User: A phenylalanine on a helix stands out at the site where this antibody Fv meets its target, a DUF1858 domain-containing protein from Bacillota.

The target sequence is: MSKVLKLNESILELVTRHPEAVDIMAGLGFHDITKPGMLQTAGRFMTLSKGMKLKRIELETVRLAFEQHGFGIIE

The starting Fv is: VH: QVQLVQSGAEVKKPGESLKISCKGSGYTFTRYDIGWVRQKPGKGLEWVGIIFTANSDTRYSPSFQGLVTFSADKSSSTAYLQWSSLQASDTAIYYCARLGNVSDPDIRDVWGQGTTVTVSS VL: QSVLTQPPSASGTPGQRVTISCSGGSSNIGDTTVNWYQQLPATAPKLLIYNNNKRPSGVSDRFSGSKSGTSASLAISGLQSVDEADYFCAALDTRDGDILFGGGTKLTVL

The two are predicted to dock like this:
Amino acid sequence: MSKVLKLNESILELVTRHPEAVDIMAGLGFHDITKPGMLQTAGRFMTLSKGMKLKRIELETVRLAFEQHGFGIIE
Amino acid sequence: QVQLVQSGAEVKKPGESLKISCKGSGYTFTRYDIGWVRQKPGKGLEWVGIIFTANSDTRYSPSFQGLVTFSADKSSSTAYLQWSSLQASDTAIYYCARLGNVSDPDIRDVWGQGTTVTVSS
Amino acid sequence: QSVLTQPPSASGTPGQRVTISCSGGSSNIGDTTVNWYQQLPATAPKLLIYNNNKRPSGVSDRFSGSKSGTSASLAISGLQSVDEADYFCAALDTRDGDILFGGGTKLTVL
């Protein structure tokens, strides 16, 4: 049973279900996620899909990083 | 069982300082951050900012940067909000909230009862 | 002041469905998700809806949320007198990282 990345759930929801996603996202350039309190504030409102748009990170880059860690992606 | 209890109502004059408190109980204080929210009379909610209770780092809403100071005392499980010089426009109810963390499956916050601050000449 | 716009009041009778709107812009509601908070008289706010349309445990399924473009809506079905409260939307402002609340809607149950 593979892990599932839902691009439209909040970052807080994603990390609650899959704590390892924090390090994967930080490696992709989402450095703010590791700052204290960011998950409980901005992470409540931000989704991975919206964060990719704001930081101009291509979906393919995100997909490859998460798939290398055993995630399947649902858009 | 988890609760935040805030200090009592305050009546102050412009220019005076003030420090209000938010005491947490029923949980490990340093595992959760404390957010602050302002509500002026008859108005909506405003985000003031957050203090990271483990290390006392702070992040203020841009609207409040330089106007208030957060602090926390780990030994008493208490967070503080303070002003060095109150203004009439600071008149409001101030809420503290314990923000949920990654181990909280319901993504819920716990709120204090609010502290009413009245600033008038 | 809030940059998210809500009607200042709404009303309905018991059993009816009412909706409360929240209008914002592309850099907040458009680019992020919306939370809704309920504030009963003389009490602290309570999270009612998160991520546009999800309910925390313990929140009645009479409450639902939706989002389209730069607007969001809270719906309350089967209206009850205990629903009489202030309702606030919230979103992140992606330009400065601030959390924005709407001005609030006072719901009266007639």

How do they fit together?

Expert: All structures and binding outcomes here are computed, not measured. H: and L: mark the binder's heavy and light chains, each numbered sequentially, and unprefixed residues are the target's. That phenylalanine, F45, lies among the light-chain residues L:T32, L:T33, L:N35, L:A90, L:L92 and L:I99. The heavy chain meets P36, G37, M38 and Q40, and both chains touch T41. H:D109 forms a salt bridge with R44, and L:K54 forms one with E13. This design is our initial reference, the best so far, on which each candidate is built and against which it is judged.

User: True or false: L:T33V/L:N51Y would cost the binder some of its binding to the target.

Expert: True, binding is predicted to drop. In the reference, L:T33 in CDR-L1 hydrogen-bonds to the backbone of R44 and F45, and L:N51 in CDR-L2 hydrogen-bonds to E13. Valine lacks threonine's hydroxyl, and tyrosine is much bulkier than asparagine. Either could matter, but the candidate has no reliable pose to show which.

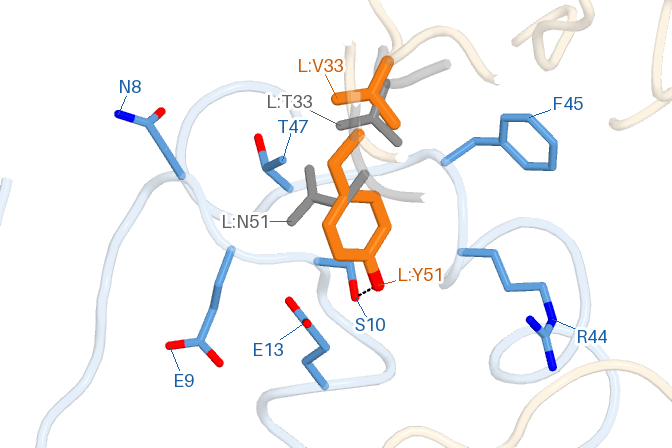
L:T33V/L:N51Y near E13, R44 and F45, with old side chains in gray, new ones in orange and target residues in blue. Dashes in these pictures mark polar contacts in a single prediction; a bond that most other predictions lack is treated as absent in the text.

User: How would H:G100I/L:I99V change the interaction?

Expert: It is predicted to weaken it. H:G100 in CDR-H3 grazes Q40 and R44, while L:I99 in CDR-L3 rests against T41 and F45. Isoleucine may crowd the first spot and valine may underfill the second, though the model leaves the candidate's placement uncertain.

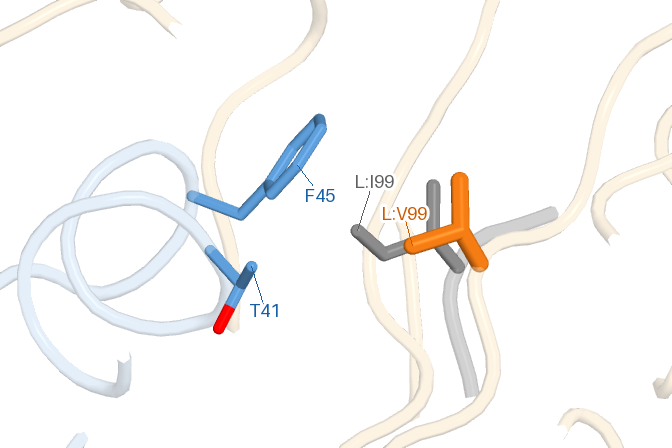
L:I99V beside T41 and F45, overlaid on the reference pose.

User: Is the L:I99K variant a weaker or stronger partner?

Expert: Weaker, the prediction suggests, and no dependable pose emerges. This lone substitution puts a charge where isoleucine lies against T41 and F45. Burying lysine without an acidic partner is costly, which is a likely explanation.

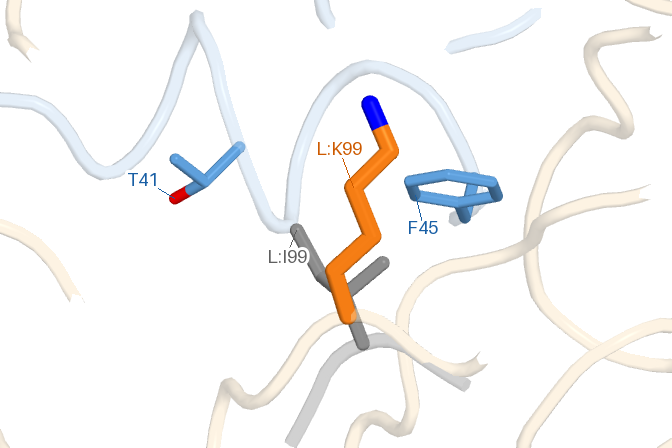
L:I99K beside T41 and F45, overlaid on the reference pose.

User: True or false: L:L92R/L:T94I would cost some binding.

Expert: True, a loss is expected. In CDR-L3, L:L92 covers A42 and F45, and L:T94 touches L54. Arginine seems a poor match for that nonpolar patch, but with two changes and an unresolved pose, the blame cannot be assigned.

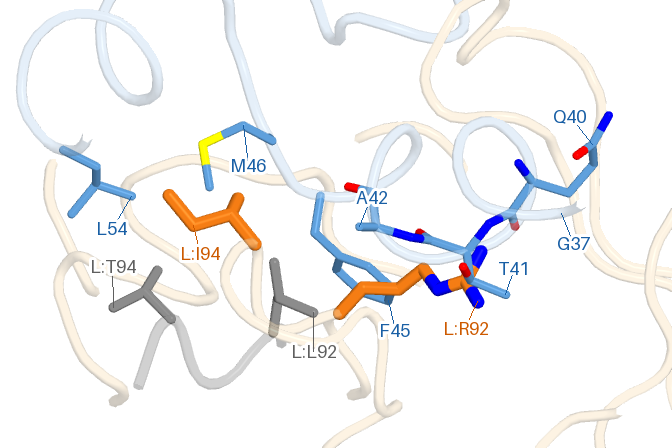
L:L92R/L:T94I near A42, F45 and L54, overlaid on the reference pose.

User: What would H:G100F/L:N51S do to the interaction?

Expert: It would weaken it, by the prediction. A large ring replaces the glycine beside Q40 and R44, and the shorter serine may fall short of E13, which asparagine reaches. Both are inferences, as the model cannot place this candidate with confidence.

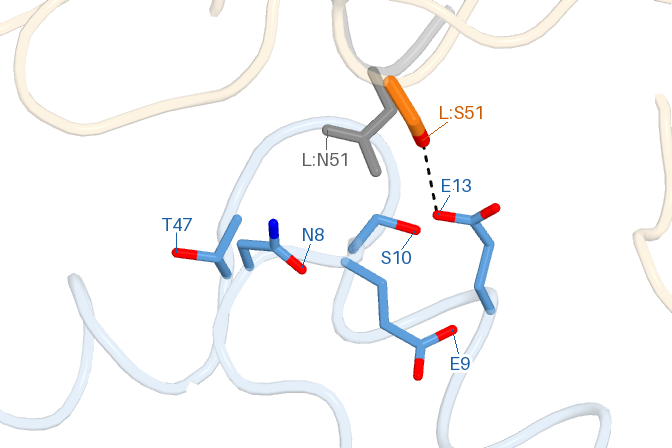
L:N51S with N8, S10 and E13.

User: Does L:N51V/L:I99L make a weaker or stronger partner?

Expert: Apparently neither, as computed. L:V51 gives up the hydrogen bond to E13 and only brushes the surface there, and L:K54 no longer packs against E13. L:L99 keeps both T41 and F45, as suits a nonpolar side chain of the same size, while H:D33 gains contact with Q40. The hydrogen bond from L:N51 thus looks dispensable here. The reference stays.

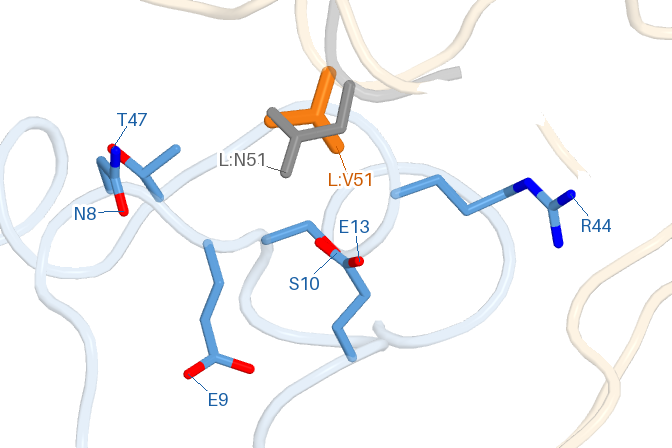
L:N51V with N8, S10, E13 and R44.

User: True or false: L:G97F would cost some binding.

Expert: False; it is predicted to gain binding. The CDR-L3 glycine has no lasting contact, whereas phenylalanine reaches M38 and A42, plausibly covering nonpolar surface that was left unused. The heavy chain adjusts too. The H:G100 backbone bonds to R44 and H:N101 meets T16, while contacts with P36, V15 and L12 fall away. This candidate becomes the reference.

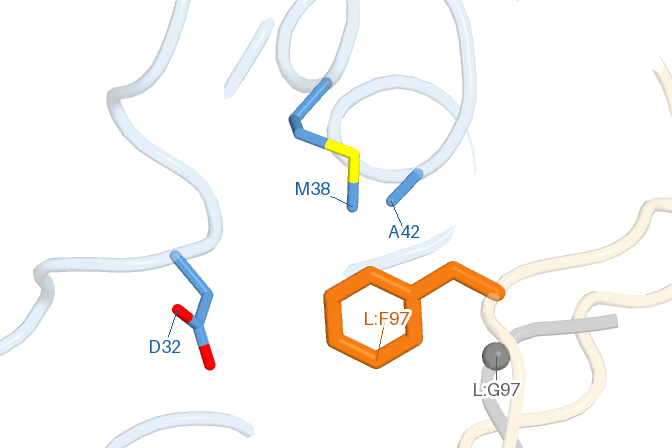
L:G97F with D32, M38 and A42.

User: How would L:T33S/L:L92K change the interaction?

Expert: It is predicted to weaken it greatly, leaving no trustworthy pose. Both original residues lie against F45, and L:T33 also bonds to its backbone. Serine keeps a hydroxyl but drops a methyl group, and lysine brings charge to the A42 and F45 patch. Either could disturb the fit around the ring.

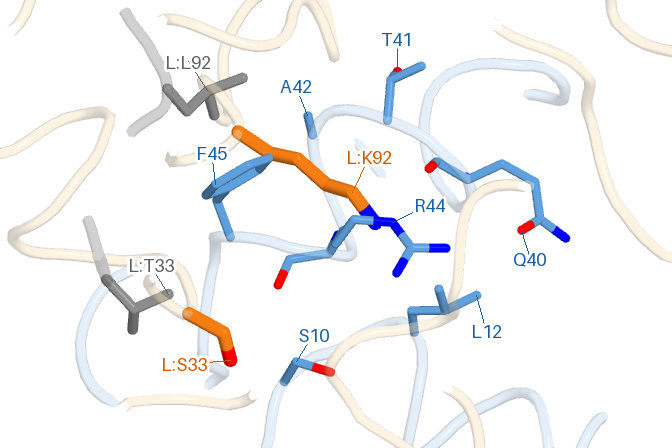
L:T33S/L:L92K near A42, R44 and F45, overlaid on the reference pose.

User: Is H:V102F/H:S103D a weaker or stronger partner?

Expert: Much stronger, the prediction indicates. In CDR-H3, H:V102 touches just E13, while phenylalanine spans L12, E13 and R44, where a ring can lie against leucine and the long stems of charged side chains. H:S103 skims T16, and aspartate there makes no lasting contact. H:F52 regains P36, and the H:G100 backbone bond moves from R44 to Q40. The ring is the more visible explanation, but neither substitution is tested alone. Both enter the reference.

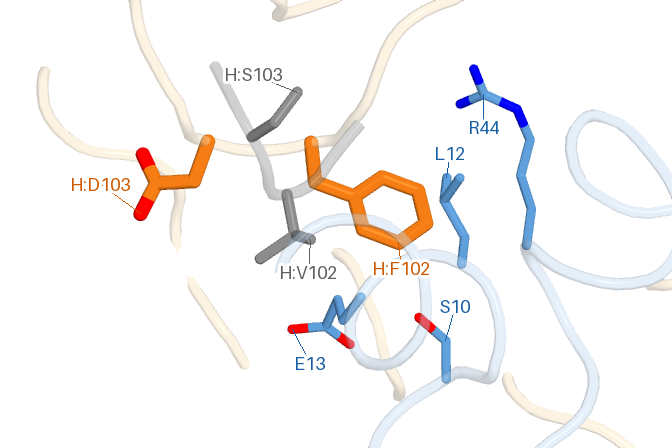
H:V102F/H:S103D near L12, E13 and R44, with the previous binder overlaid on the new pose.

User: True or false: L:T32D/L:I99G would cost some binding.

Expert: True, and the predicted loss is large. L:T32 in CDR-L1 and L:I99 both touch F45. Aspartate puts a charge by the ring, and glycine removes the side chain that also meets T41. The pocket probably suffers, although the pose is too uncertain to confirm it.

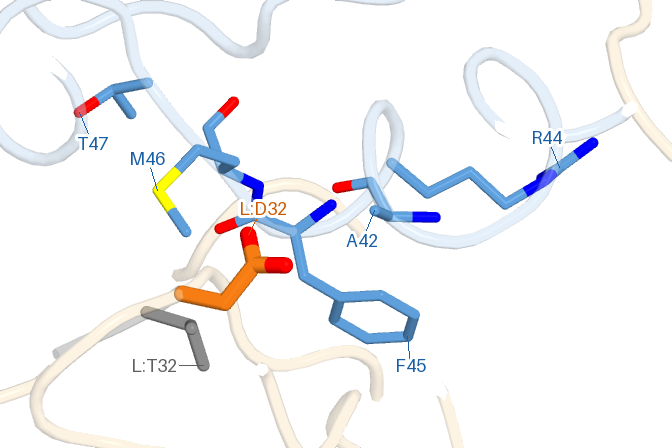
L:T32D near F45 and M46, overlaid on the reference pose.

User: How would H:D33F/L:I99Q affect the interaction?

Expert: The model has it weakening sharply. In CDR-H1, phenylalanine packs against P36, G37 and Q40, where aspartate only grazes the latter two. Yet H:F52 loses P36, H:G100 loses its bond to Q40, and H:F102 loses E13. The polar L:Q99 keeps F45 but lets go of T41. The new ring may displace its neighbours, the glutamine may fit poorly, or both.

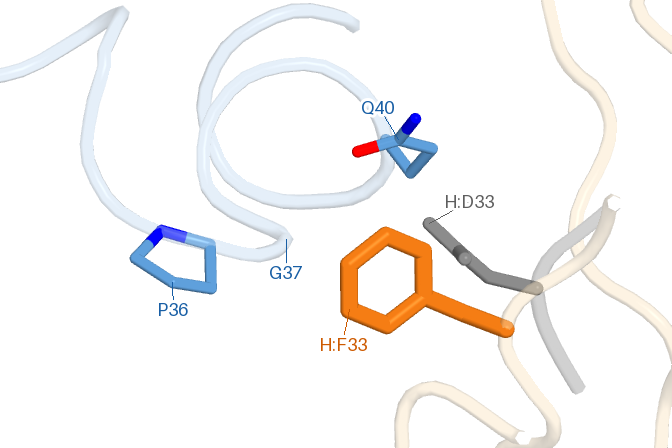
H:D33F with P36, G37 and Q40.

User: Weaker or stronger with H:L99Y/L:N35G?

Expert: Far weaker, as modelled. In CDR-H3, tyrosine keeps leucine's contact with Q40 and adds T41, but the framework residue H:W47 loses T41. In CDR-L1, glycine nearly abandons the contact asparagine makes with F45. H:D33 gains a bond to the G37 backbone and L:K67 moves away from the like-charged K50, but these apparently cannot offset the altered packing.

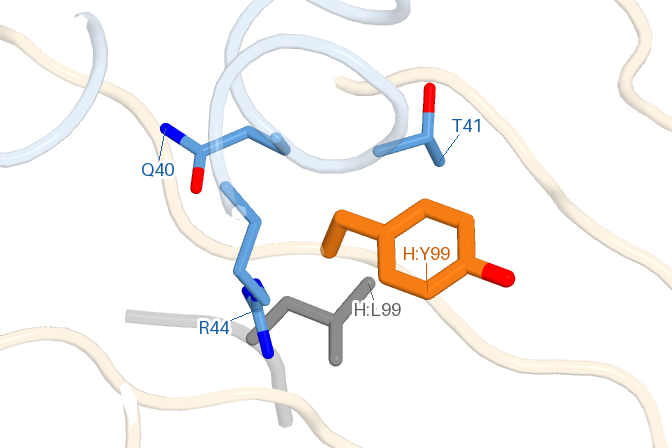
H:L99Y with Q40, T41 and R44.

User: True or false: H:G100N/L:I99L would cost some binding.

Expert: True, a great deal is predicted to go. The backbone bond at H:100 switches from Q40 to R44, and L:L99 holds F45 but not T41. H:N101 gains a bond to T16, while H:F102 loses R44, and L:Y50 and L:K54 lose E13. Since L:I99L is tolerated in an earlier candidate, suspicion falls on replacing the glycine, though the background differs.

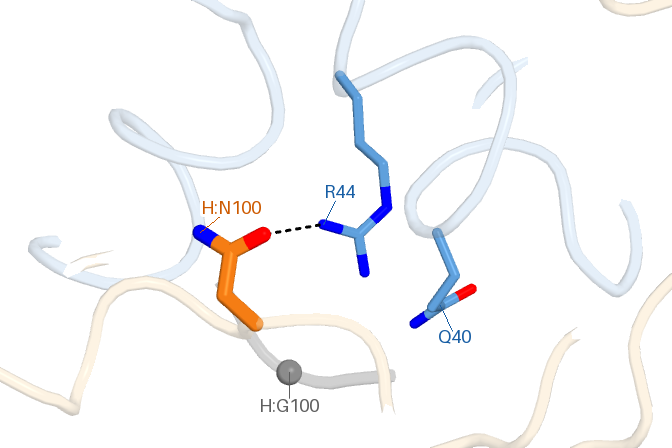
H:G100N with Q40 and R44.

User: How would H:F52Q/L:P56L change the interaction?

Expert: It is expected to strengthen it. In CDR-H2, glutamine keeps phenylalanine's contact with P36 but drops G37. Position L:56 in CDR-L2 has no steady contact before or after. L:D31 gains L54 and L:F97 gains D32, while L:T33 stops packing on F45, L:Y50 leaves E13 and the L:K54 salt bridge breaks. These mixed changes do not clearly explain the gain. Both substitutions join the reference.

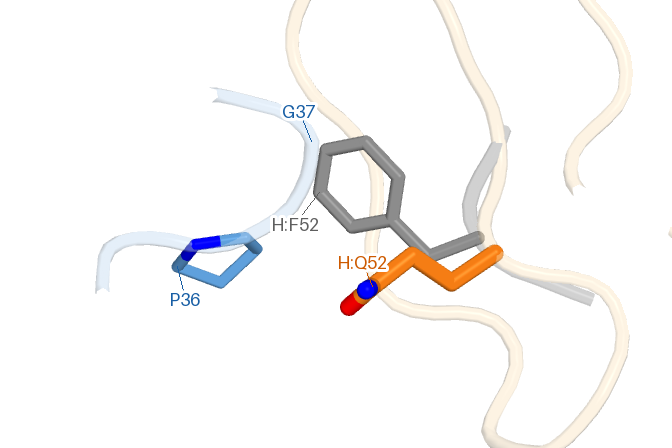
H:F52Q with P36 and G37.

User: Is H:T53P/H:N101D a weaker or stronger partner?

Expert: Neither, so far as the prediction shows. Position H:53 in CDR-H2 stays out of steady contact. In CDR-H3, the similarly sized aspartate keeps asparagine's contact with T16 but loses L12, while H:D33 picks up Q40. These small changes may balance out, and the reference stays.

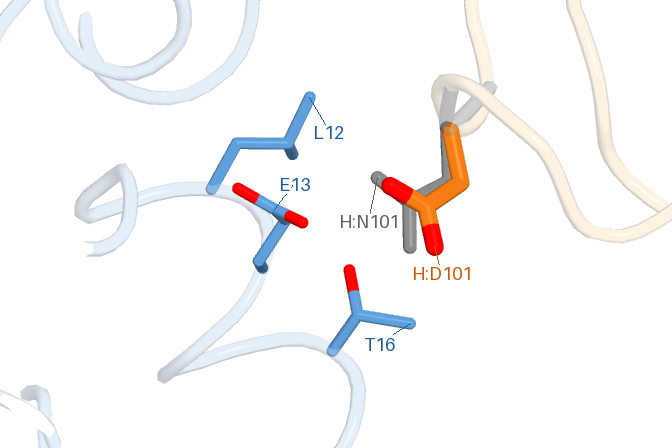
H:N101D with L12, E13 and T16.

User: Which design comes out best overall?

Expert: The one carrying H:F52Q/H:V102F/H:S103D/L:P56L/L:G97F. It has a confidently modelled interface and is predicted to bind far better than the start.

Its sequence is: VH: QVQLVQSGAEVKKPGESLKISCKGSGYTFTRYDIGWVRQKPGKGLEWVGIIQTANSDTRYSPSFQGLVTFSADKSSSTAYLQWSSLQASDTAIYYCARLGNFDDPDIRDVWGQGTTVTVSS VL: QSVLTQPPSASGTPGQRVTISCSGGSSNIGDTTVNWYQQLPATAPKLLIYNNNKRLSGVSDRFSGSKSGTSASLAISGLQSVDEADYFCAALDTRDFDILFGGGTKLTVL

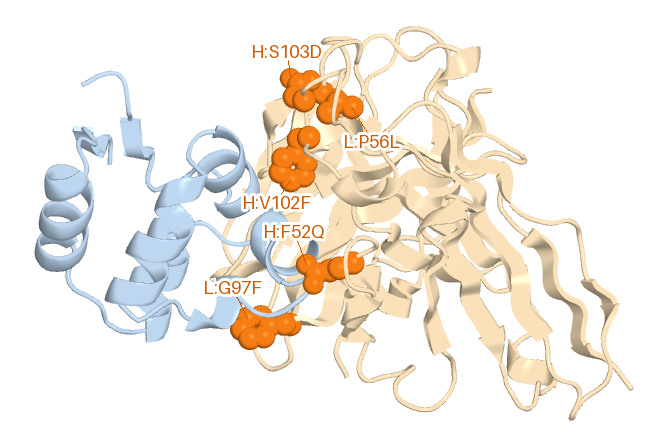
The whole final complex, with the target in pale blue, the binder in pale orange and side chains that differ from the start as orange spheres.

User: So what does this target want from a binder?

Expert: The predictions favor a snug, uncharged pocket around F45, made by L:T32, L:T33, L:N35, L:A90, L:L92 and L:I99, with L:T33 bonding to the target's backbone. L:99 suits a nonpolar side chain of isoleucine's size that also reaches T41. Beyond the pocket, they favor aromatic rings at L:97, by M38, and at H:102, across L12, E13 and R44, the latter seen only together with H:S103D. The H:D109 salt bridge to R44 persists in the best design, though no candidate tests it, whereas the light chain's polar bonds to E13 appear optional.

The predictions argue against adding charge or removing bulk around F45, and against replacing H:G100. Extra bulk at H:33 or H:99 also appears only in candidates that fare worse. Most of these cautions rest on paired substitutions, and only L:I99K shows a predicted loss on its own.